# Designing a Two-Helix Grip on a Phage Protein

The surface to be covered is mostly greasy, built from leucines, isoleucines, a methionine and several tyrosines on the target's helices. Charged residues sit around it, and the loops add a tryptophan, a proline and more charge. The target is a phage protein, and the sequence shown may be only one domain of it.

Target sequence: MNMMQYKELLKKLYEETKDTDPIVARIYIETGWAINRLLERNEITVFDDYDKVKDKIMNETKWRHADGTYRKVLPLQR

The binder is a small 83-residue protein that meets this surface with two helices.

Starting design: SKEEEAEFIEELADFIREVFRQRIESLEEDAEEVIEEIEEADEDEVEELEELAEELFEQIEELEEARGRFDRLIERMLREVMQ

The binder's first helix does most of the covering. Its L12 sits among target residues Y6, L9, L10 and L13, and its F15 reaches Y6, T31, Y50, I57, M58 and T61. Further along, R23 pairs with the target's E30. The second helix adds F70 against the target's V24 and Y28, R69 in a salt bridge with D21, and E58 and E62 in salt bridges with R78.

Every structure and every verdict here is a prediction model's reading of the interface, not a laboratory result. Each mutant is compared with the working design, which changes only when a mutant is predicted to improve on it.

## Q22A

In the presence of Q22A, binding to the target is predicted to be diminished, so the working design stays as it is. Q22, on the first helix, rests against the target's M58. Alanine only grazes M58 and K62, and the nearby L27 loses its contact with W63. A likely reason is size: alanine is too short to fill the space glutamine occupies.

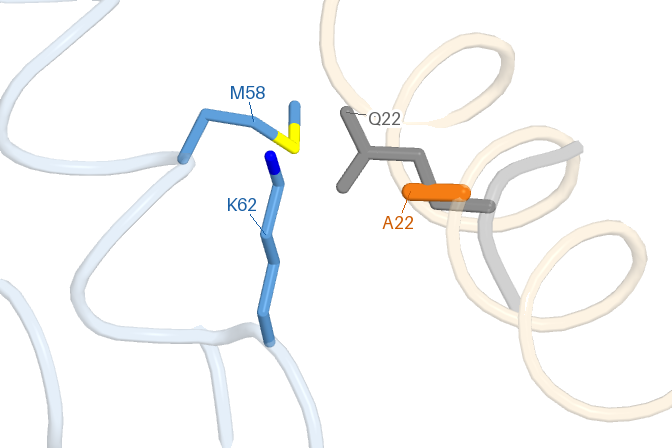
Close-up of Q22A, with the old side chain in gray, the new one in orange and target residues M58 and K62 in blue. Dashes in these pictures mark polar contacts in a single prediction; only those that persist from model to model count as bonds in the text.

## L12V, Q22Y and M77A

The model says L12V, Q22Y and M77A together weaken the interface with the target by a wide margin, and the trio is dropped. On the first helix, V12 keeps only L9 of the four residues L12 touches. Y22 holds M58 and adds K62. On the second helix, A77 loses M77's contact with L13. Smaller side chains at 12 and 77 probably cover less of the greasy surface, but the trial cannot divide the blame.

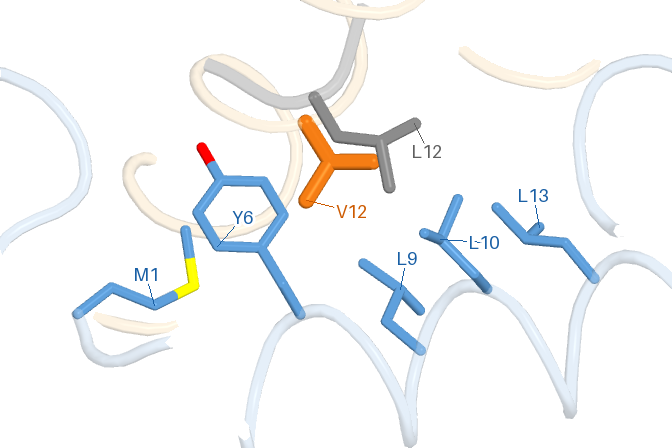
Close-up of L12V, with target residues M1, Y6, L9, L10 and L13.

## E11S, F15Y and F70L

The interaction made by the E11S, F15Y and F70L variant is predicted to lose a great deal of strength against the running best, which is kept. In the working design, E11 touches Y50 but sits near D51, a like charge; F15 spans a broad greasy patch; F70 covers V24 and Y28 from the second helix. For this mutant the model does not settle on a reliable way of docking, so there are no new contacts to explain the result.

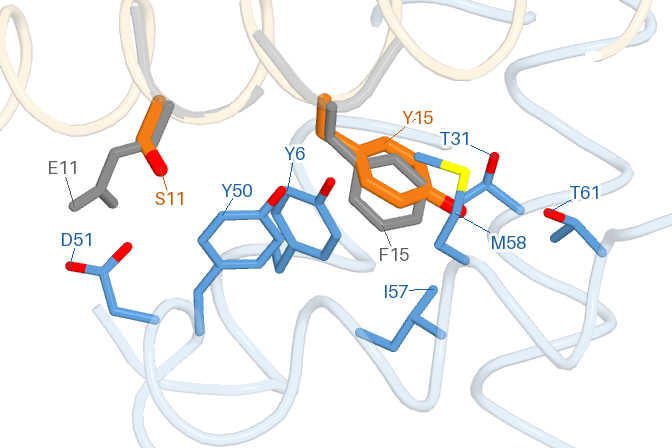
Close-up of F15Y and E11S, with target residues Y6, T31, Y50, D51, I57, M58 and T61.

## E18I

In the presence of E18I, binding to the target is predicted to be diminished, and the mutation is not carried forward. Residue 18 lies on the first helix against M58, and isoleucine keeps that contact. The losses are in its neighbors: L12 leaves L13, F15 leaves Y6, and R23 gives up its hydrogen bond to the backbone of T61. The contacts show what is lost, but not why this swap causes it.

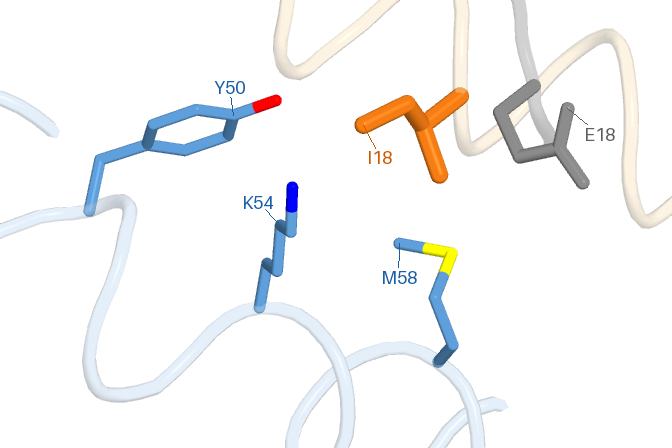
Close-up of E18I, with target residues Y50, K54 and M58.

## R23K

The model says R23K weakens the interface with the target, and R23 stays. This first-helix residue forms a salt bridge with E30, bonds to the backbone of T61 and lies against W63. Lysine is modelled keeping all three and adding I27. The contact list therefore does not explain the predicted loss.

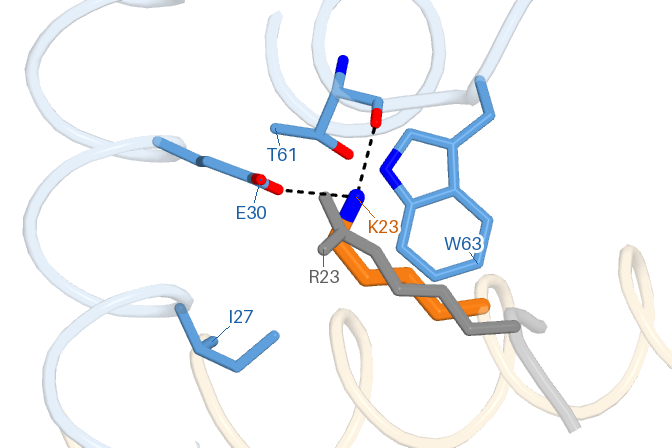
Close-up of R23K, with target residues I27, E30, T61 and W63.

## L12F

The interaction made by the L12F variant is predicted to gain strength over the running best, so F12 enters the working design. Position 12 still covers Y6, L9, L10 and L13, now with a larger aromatic ring. Nearby, F8 adds Y6 and L9, and E11 gains a hydrogen bond to Y6. There are costs: I16 leaves I27, F70 leaves V24, and M77 leaves L13. The ring's extra greasy surface plausibly suits this pocket of leucines and tyrosine.

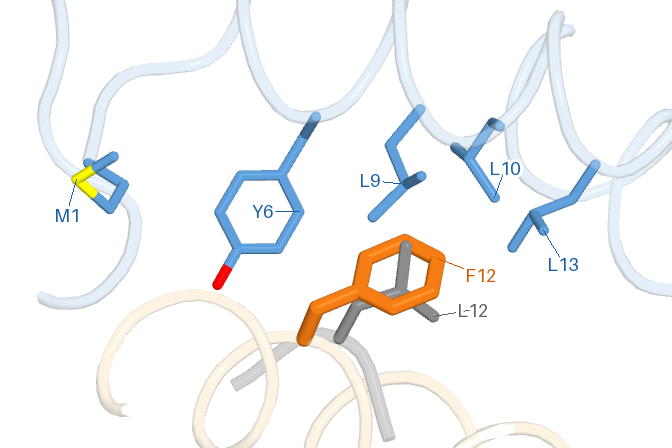
Close-up of L12F, with target residues M1, Y6, L9, L10 and L13.

## F8G

In the presence of F8G, binding to the target is predicted to be about the same, and the working design keeps F8. That phenylalanine, near the start of the first helix, touches M1, Q5, Y6 and L9. Glycine has no side chain to replace it and only brushes M1. E11 gains a hydrogen bond to the backbone of M1, which may offset part of the loss.

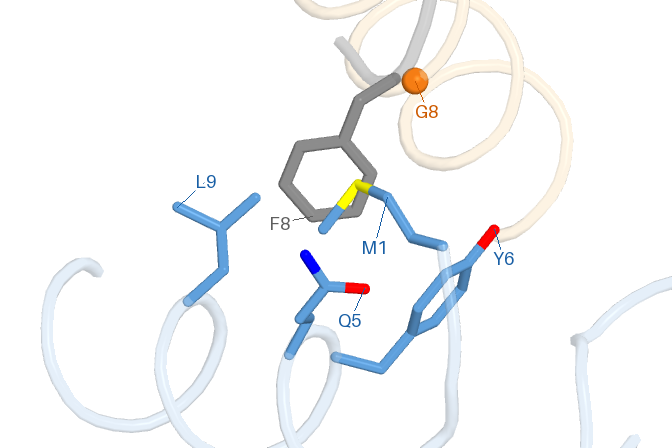
Close-up of F8G, with target residues M1, Q5, Y6 and L9.

## F15L, R23P and E62A

The model says F15L, R23P and E62A together leave the strength of the interface roughly intact, although the binder shifts on the target. The trio is not adopted. L15 keeps Y6, Y50 and I57, and its backbone bonds to Y50. P23 loses the salt bridge with E30 and meets W63 instead, while A62, on the second helix, loses its salt bridge with R78. D14 gains contact with Y50, including a hydrogen bond. These new polar links may balance the lost charge pairs.

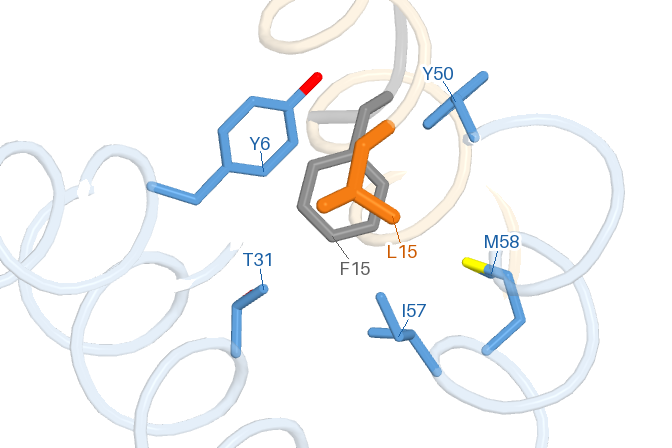
Close-up of F15L, with target residues Y6, T31, Y50, I57 and M58.

## V19I

The interaction made by the V19I variant is predicted to keep roughly the strength of the running best, and V19 remains. Valine, on the first helix, rests on I27 and M58. Isoleucine keeps both and also reaches T31. The two side chains are similarly greasy and differ by one carbon, which fits the small effect.

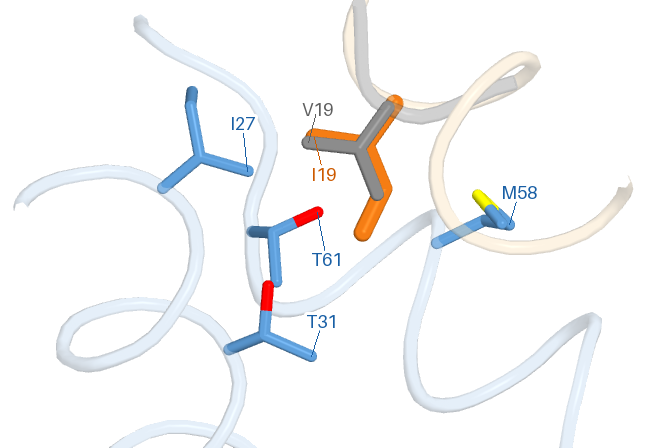
Close-up of V19I, with target residues I27, T31, M58 and T61.

## R23K, V34T and E62D

In the presence of R23K, V34T and E62D, binding to the target is predicted to be about the same, and none of the three is carried forward. K23 keeps the salt bridge with E30 and the bond to the backbone of T61. T34, later on the first helix, loses V34's contact with Y70. D62 still pairs with R78. Keeping the charges at 23 and 62 may explain the steadiness, though R23K alone was predicted to hurt the earlier working design.

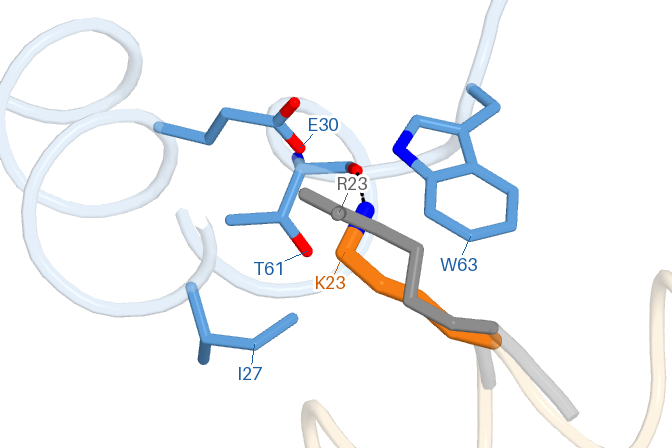
Close-up of R23K, with target residues I27, E30, T61 and W63.

## S26D, E58D and A66F

The model says S26D, E58D and A66F together weaken the interface with the target severely, and the working design is unchanged. D26, on the first helix, makes only faint contact. On the second helix, D58 loses the salt bridge with R78, and F66 trades I23 for T17, D21 and V24. The whole pose moves, and E11 loses Y6 and Y50. The bulk of phenylalanine where alanine sat may force the shift, but the trio does not isolate it.

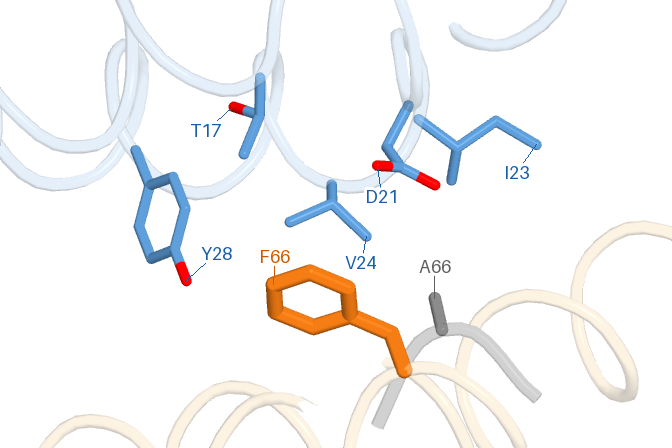
Close-up of A66F, with target residues T17, D21, I23, V24 and Y28.

## E18P

The interaction made by the E18P variant is predicted to lose strength against the running best, so E18 is kept. Proline still touches M58, yet E11 loses Y6 and Y50, and L63 on the second helix loses L76. F15 gains I35 and I16 gains T31. Proline fits poorly within a helix, which may be why the effects spread beyond its own position.

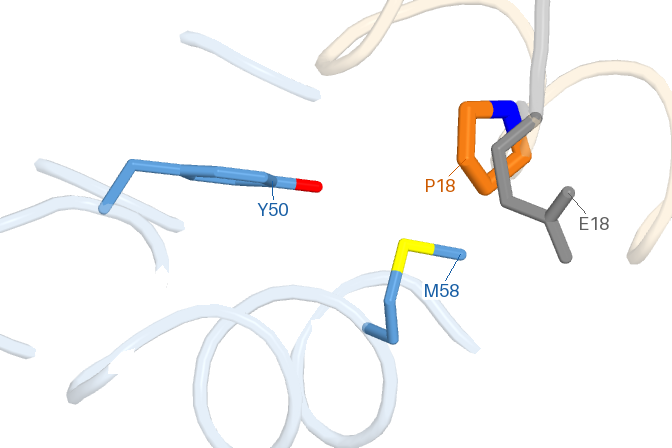
Close-up of E18P, with target residues Y50 and M58.

## F8E, E18Y and L73M

In the presence of F8E, E18Y and L73M, binding to the target is predicted to be diminished, and the trio is set aside. E8 keeps M1 but loses Q5, Y6 and L9. Y18 gains K54 and a hydrogen bond to D55, and M73, on the second helix, settles on L13. The pose shifts, with E58's salt bridge to R78 among the losses. A charged side chain at position 8 probably suits the greasy neighbors poorly, though the three effects are not separated.

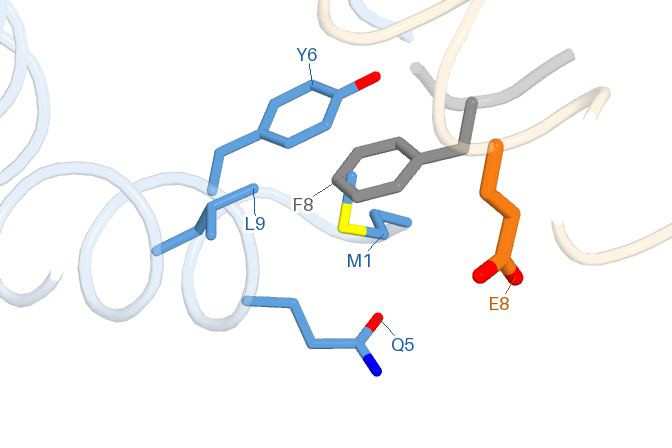
Close-up of F8E, with target residues M1, Q5, Y6 and L9.

## E11D, F15Y and L52N

The model says E11D, F15Y and L52N together weaken the interface with the target by a large margin, and the working design stands. D11 loses E11's hydrogen bond to Y6 and only skims Y50. Y15 keeps T31, I57 and M58 but gives up Y6 and Y50. N52, on the second helix, loses L52's contact with Y70. The shorter acid at 11 may simply reach less far; the shares of the other two are unknown.

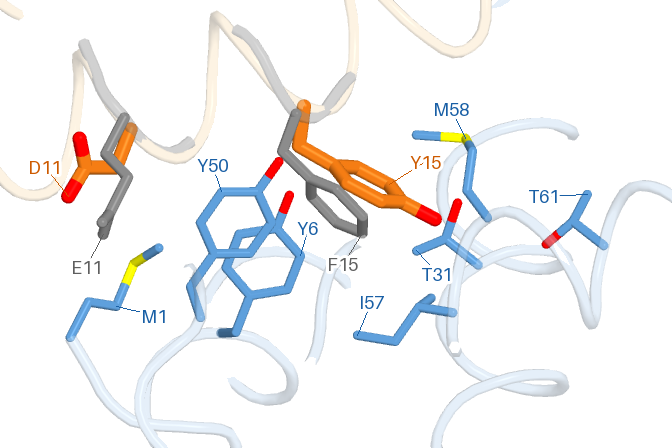
Close-up of F15Y and E11D, with target residues M1, Y6, T31, Y50, I57, M58 and T61.

## L52V

The interaction made by the L52V variant is predicted to keep roughly the strength of the running best, and L52 stays. Valine is shorter and loses the contact with Y70, while L63 loses L76. Since little changes in the prediction, the contact between L52 and Y70 probably contributes only modestly.

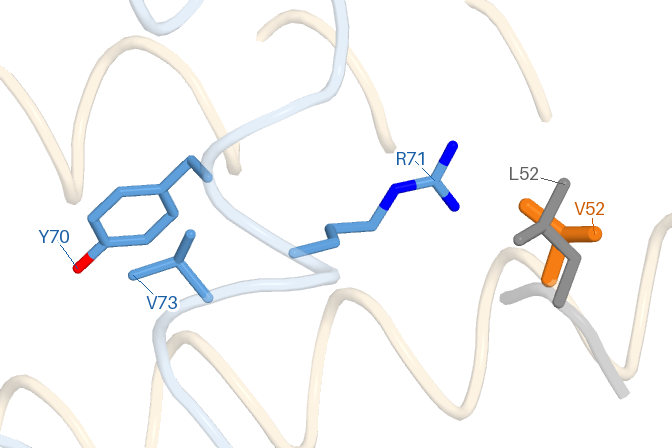
Close-up of L52V, with target residues Y70, R71 and V73.

## F8D, R23T and S26I

In the presence of F8D, R23T and S26I, binding to the target is predicted to be greatly diminished, and the trio is rejected. D8 bonds to the backbone of M1 but leaves Q5, Y6 and L9. T23 loses every steady contact, including the salt bridge with E30, and I26 merely grazes R71. E58 also loses its salt bridge with R78. Losing the positive charge opposite E30 is a plausible contributor, not a proven one.

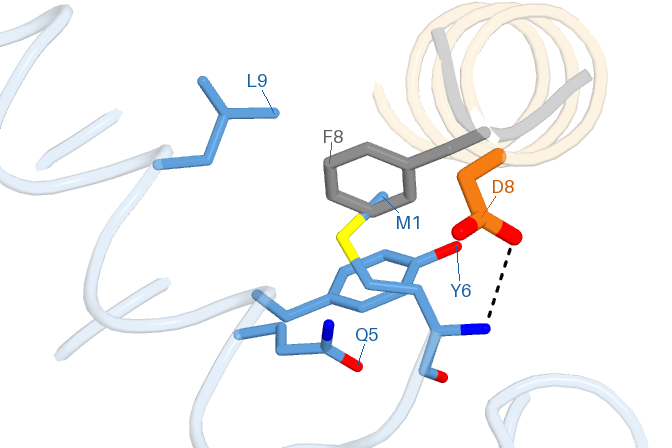
Close-up of F8D, with target residues M1, Q5, Y6 and L9.

## E11Q, I16E and R23M

The model says E11Q, I16E and R23M together weaken the interface with the target severely, and nothing is carried forward. All three sit on the first helix. Q11 swaps Y6 for M1 and keeps Y50. E16 gains hydrogen bonds to Y6 and T31. M23 lies against I27, W63 and L74, but an uncharged side chain cannot form the salt bridge with E30. That loss may outweigh the new contacts.

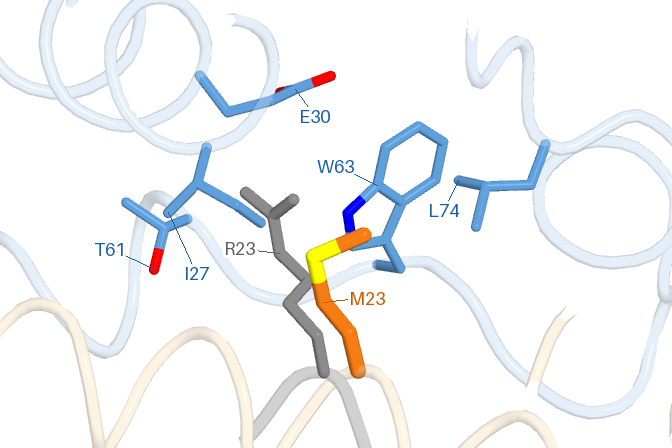
Close-up of R23M, with target residues I27, E30, T61, W63 and L74.

## E11A, F15L and E18Q

The interaction made by the E11A, F15L and E18Q variant is predicted to gain strength over the running best, and all three mutations join the working design. A11 gives up the hydrogen bond to Y6 and barely meets Y6 and Y50. L15 loses I57 and M58 but keeps Y6, T31 and Y50, and its backbone bonds to Y50. Q18 holds M58 and adds K54. D14 now bonds to Y50 and forms a salt bridge with K54, while E58 loses R78. The new polar links around D14 may account for the gain, which belongs to the trio as a whole.

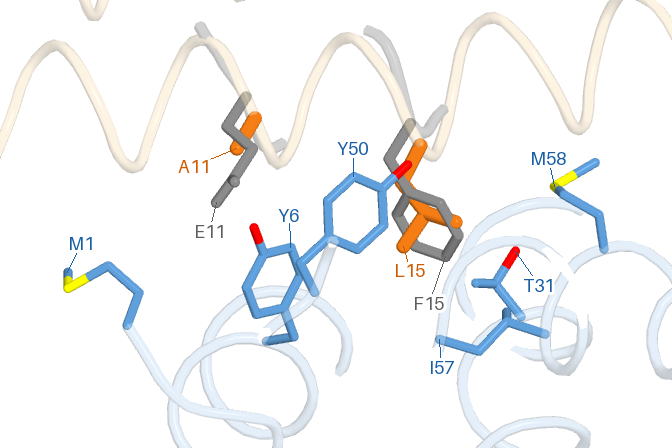
Close-up of F15L and E11A, with target residues M1, Y6, T31, Y50, I57 and M58.

## L15F

In the presence of L15F, binding to the target is predicted to be diminished, so L15 stays. This mutant restores phenylalanine while leaving A11 and Q18 in place, which isolates position 15. F15 regains I57 and M58 but loses Y6 and its backbone bond to Y50. D14 loses both its hydrogen bond to Y50 and its salt bridge with K54. The bulkier ring is probably less compatible with those polar links.

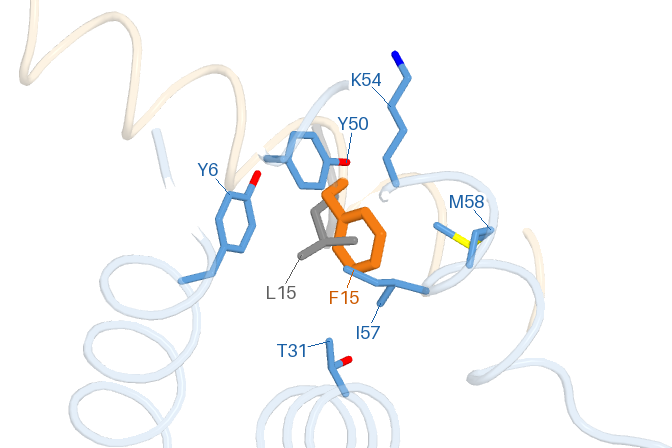
Close-up of L15F, with target residues Y6, T31, Y50, K54, I57 and M58.

## The design that results

The best design carries L12F, E11A, F15L and E18Q, and is predicted to bind far better than the starting design.

Final design: SKEEEAEFIEAFADLIRQVFRQRIESLEEDAEEVIEEIEEADEDEVEELEELAEELFEQIEELEEARGRFDRLIERMLREVMQ

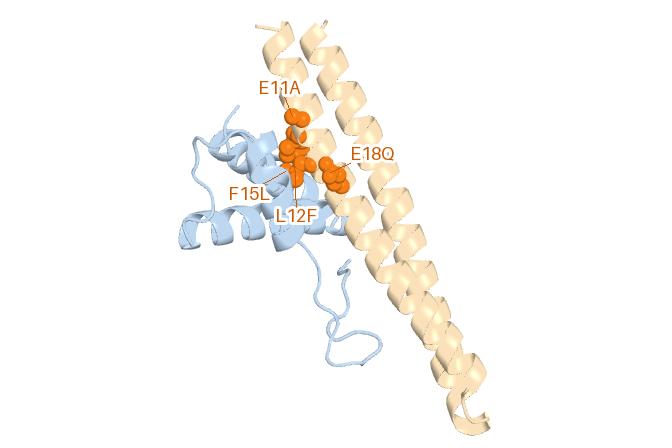
The whole final complex, with the target in pale blue, the binder in pale orange and the side chains that differ from the start as orange spheres.

## What this target wants from a binder

The predictions favor a first helix that fills the greasy surface closely. Position 12 carries much of this: it wants a large hydrophobic side chain, and phenylalanine is favored over leucine among Y6, L9, L10 and L13. Valine there appears only in a poor trio. Position 15 favors leucine over phenylalanine once A11 and Q18 are present. Tyrosine at 15 appears only in two poor trios, so it is a doubtful choice rather than an excluded one.

Position 19 accepts valine or isoleucine against I27 and M58. Position 8 is more tolerant than its contacts suggest, since glycine costs little, but acids there come only with poor combinations and are best avoided.

Polar residues matter around the greasy core. Q22 is worth keeping: alanine is predicted to hurt, and in the final model glutamine bonds to T61 and to the backbones of M58 and K62. D14 pairs with K54 when leucine is at 15. Arginine at 23 is the safest choice opposite E30. Lysine gives mixed results, and a trio with proline there holds steady, so the salt bridge looks helpful but not strictly essential.

At 11 and 18, alanine and glutamine succeed together with L15, and their separate shares are unknown. Isoleucine and proline at 18 are each predicted to hurt.

The second helix plays a supporting part. E62 pairs with R78 and R69 with D21, though R69 is never varied, and changes at 62 occur only in trios that hold steady. Position 66 probably needs to stay small beside I23, a lesson that rests on one mixed trial. Position 52 tolerates valine. Overall, the predictions favor close greasy contact with a few well-placed polar partners, and warn against trading either away for a longer list of contacts.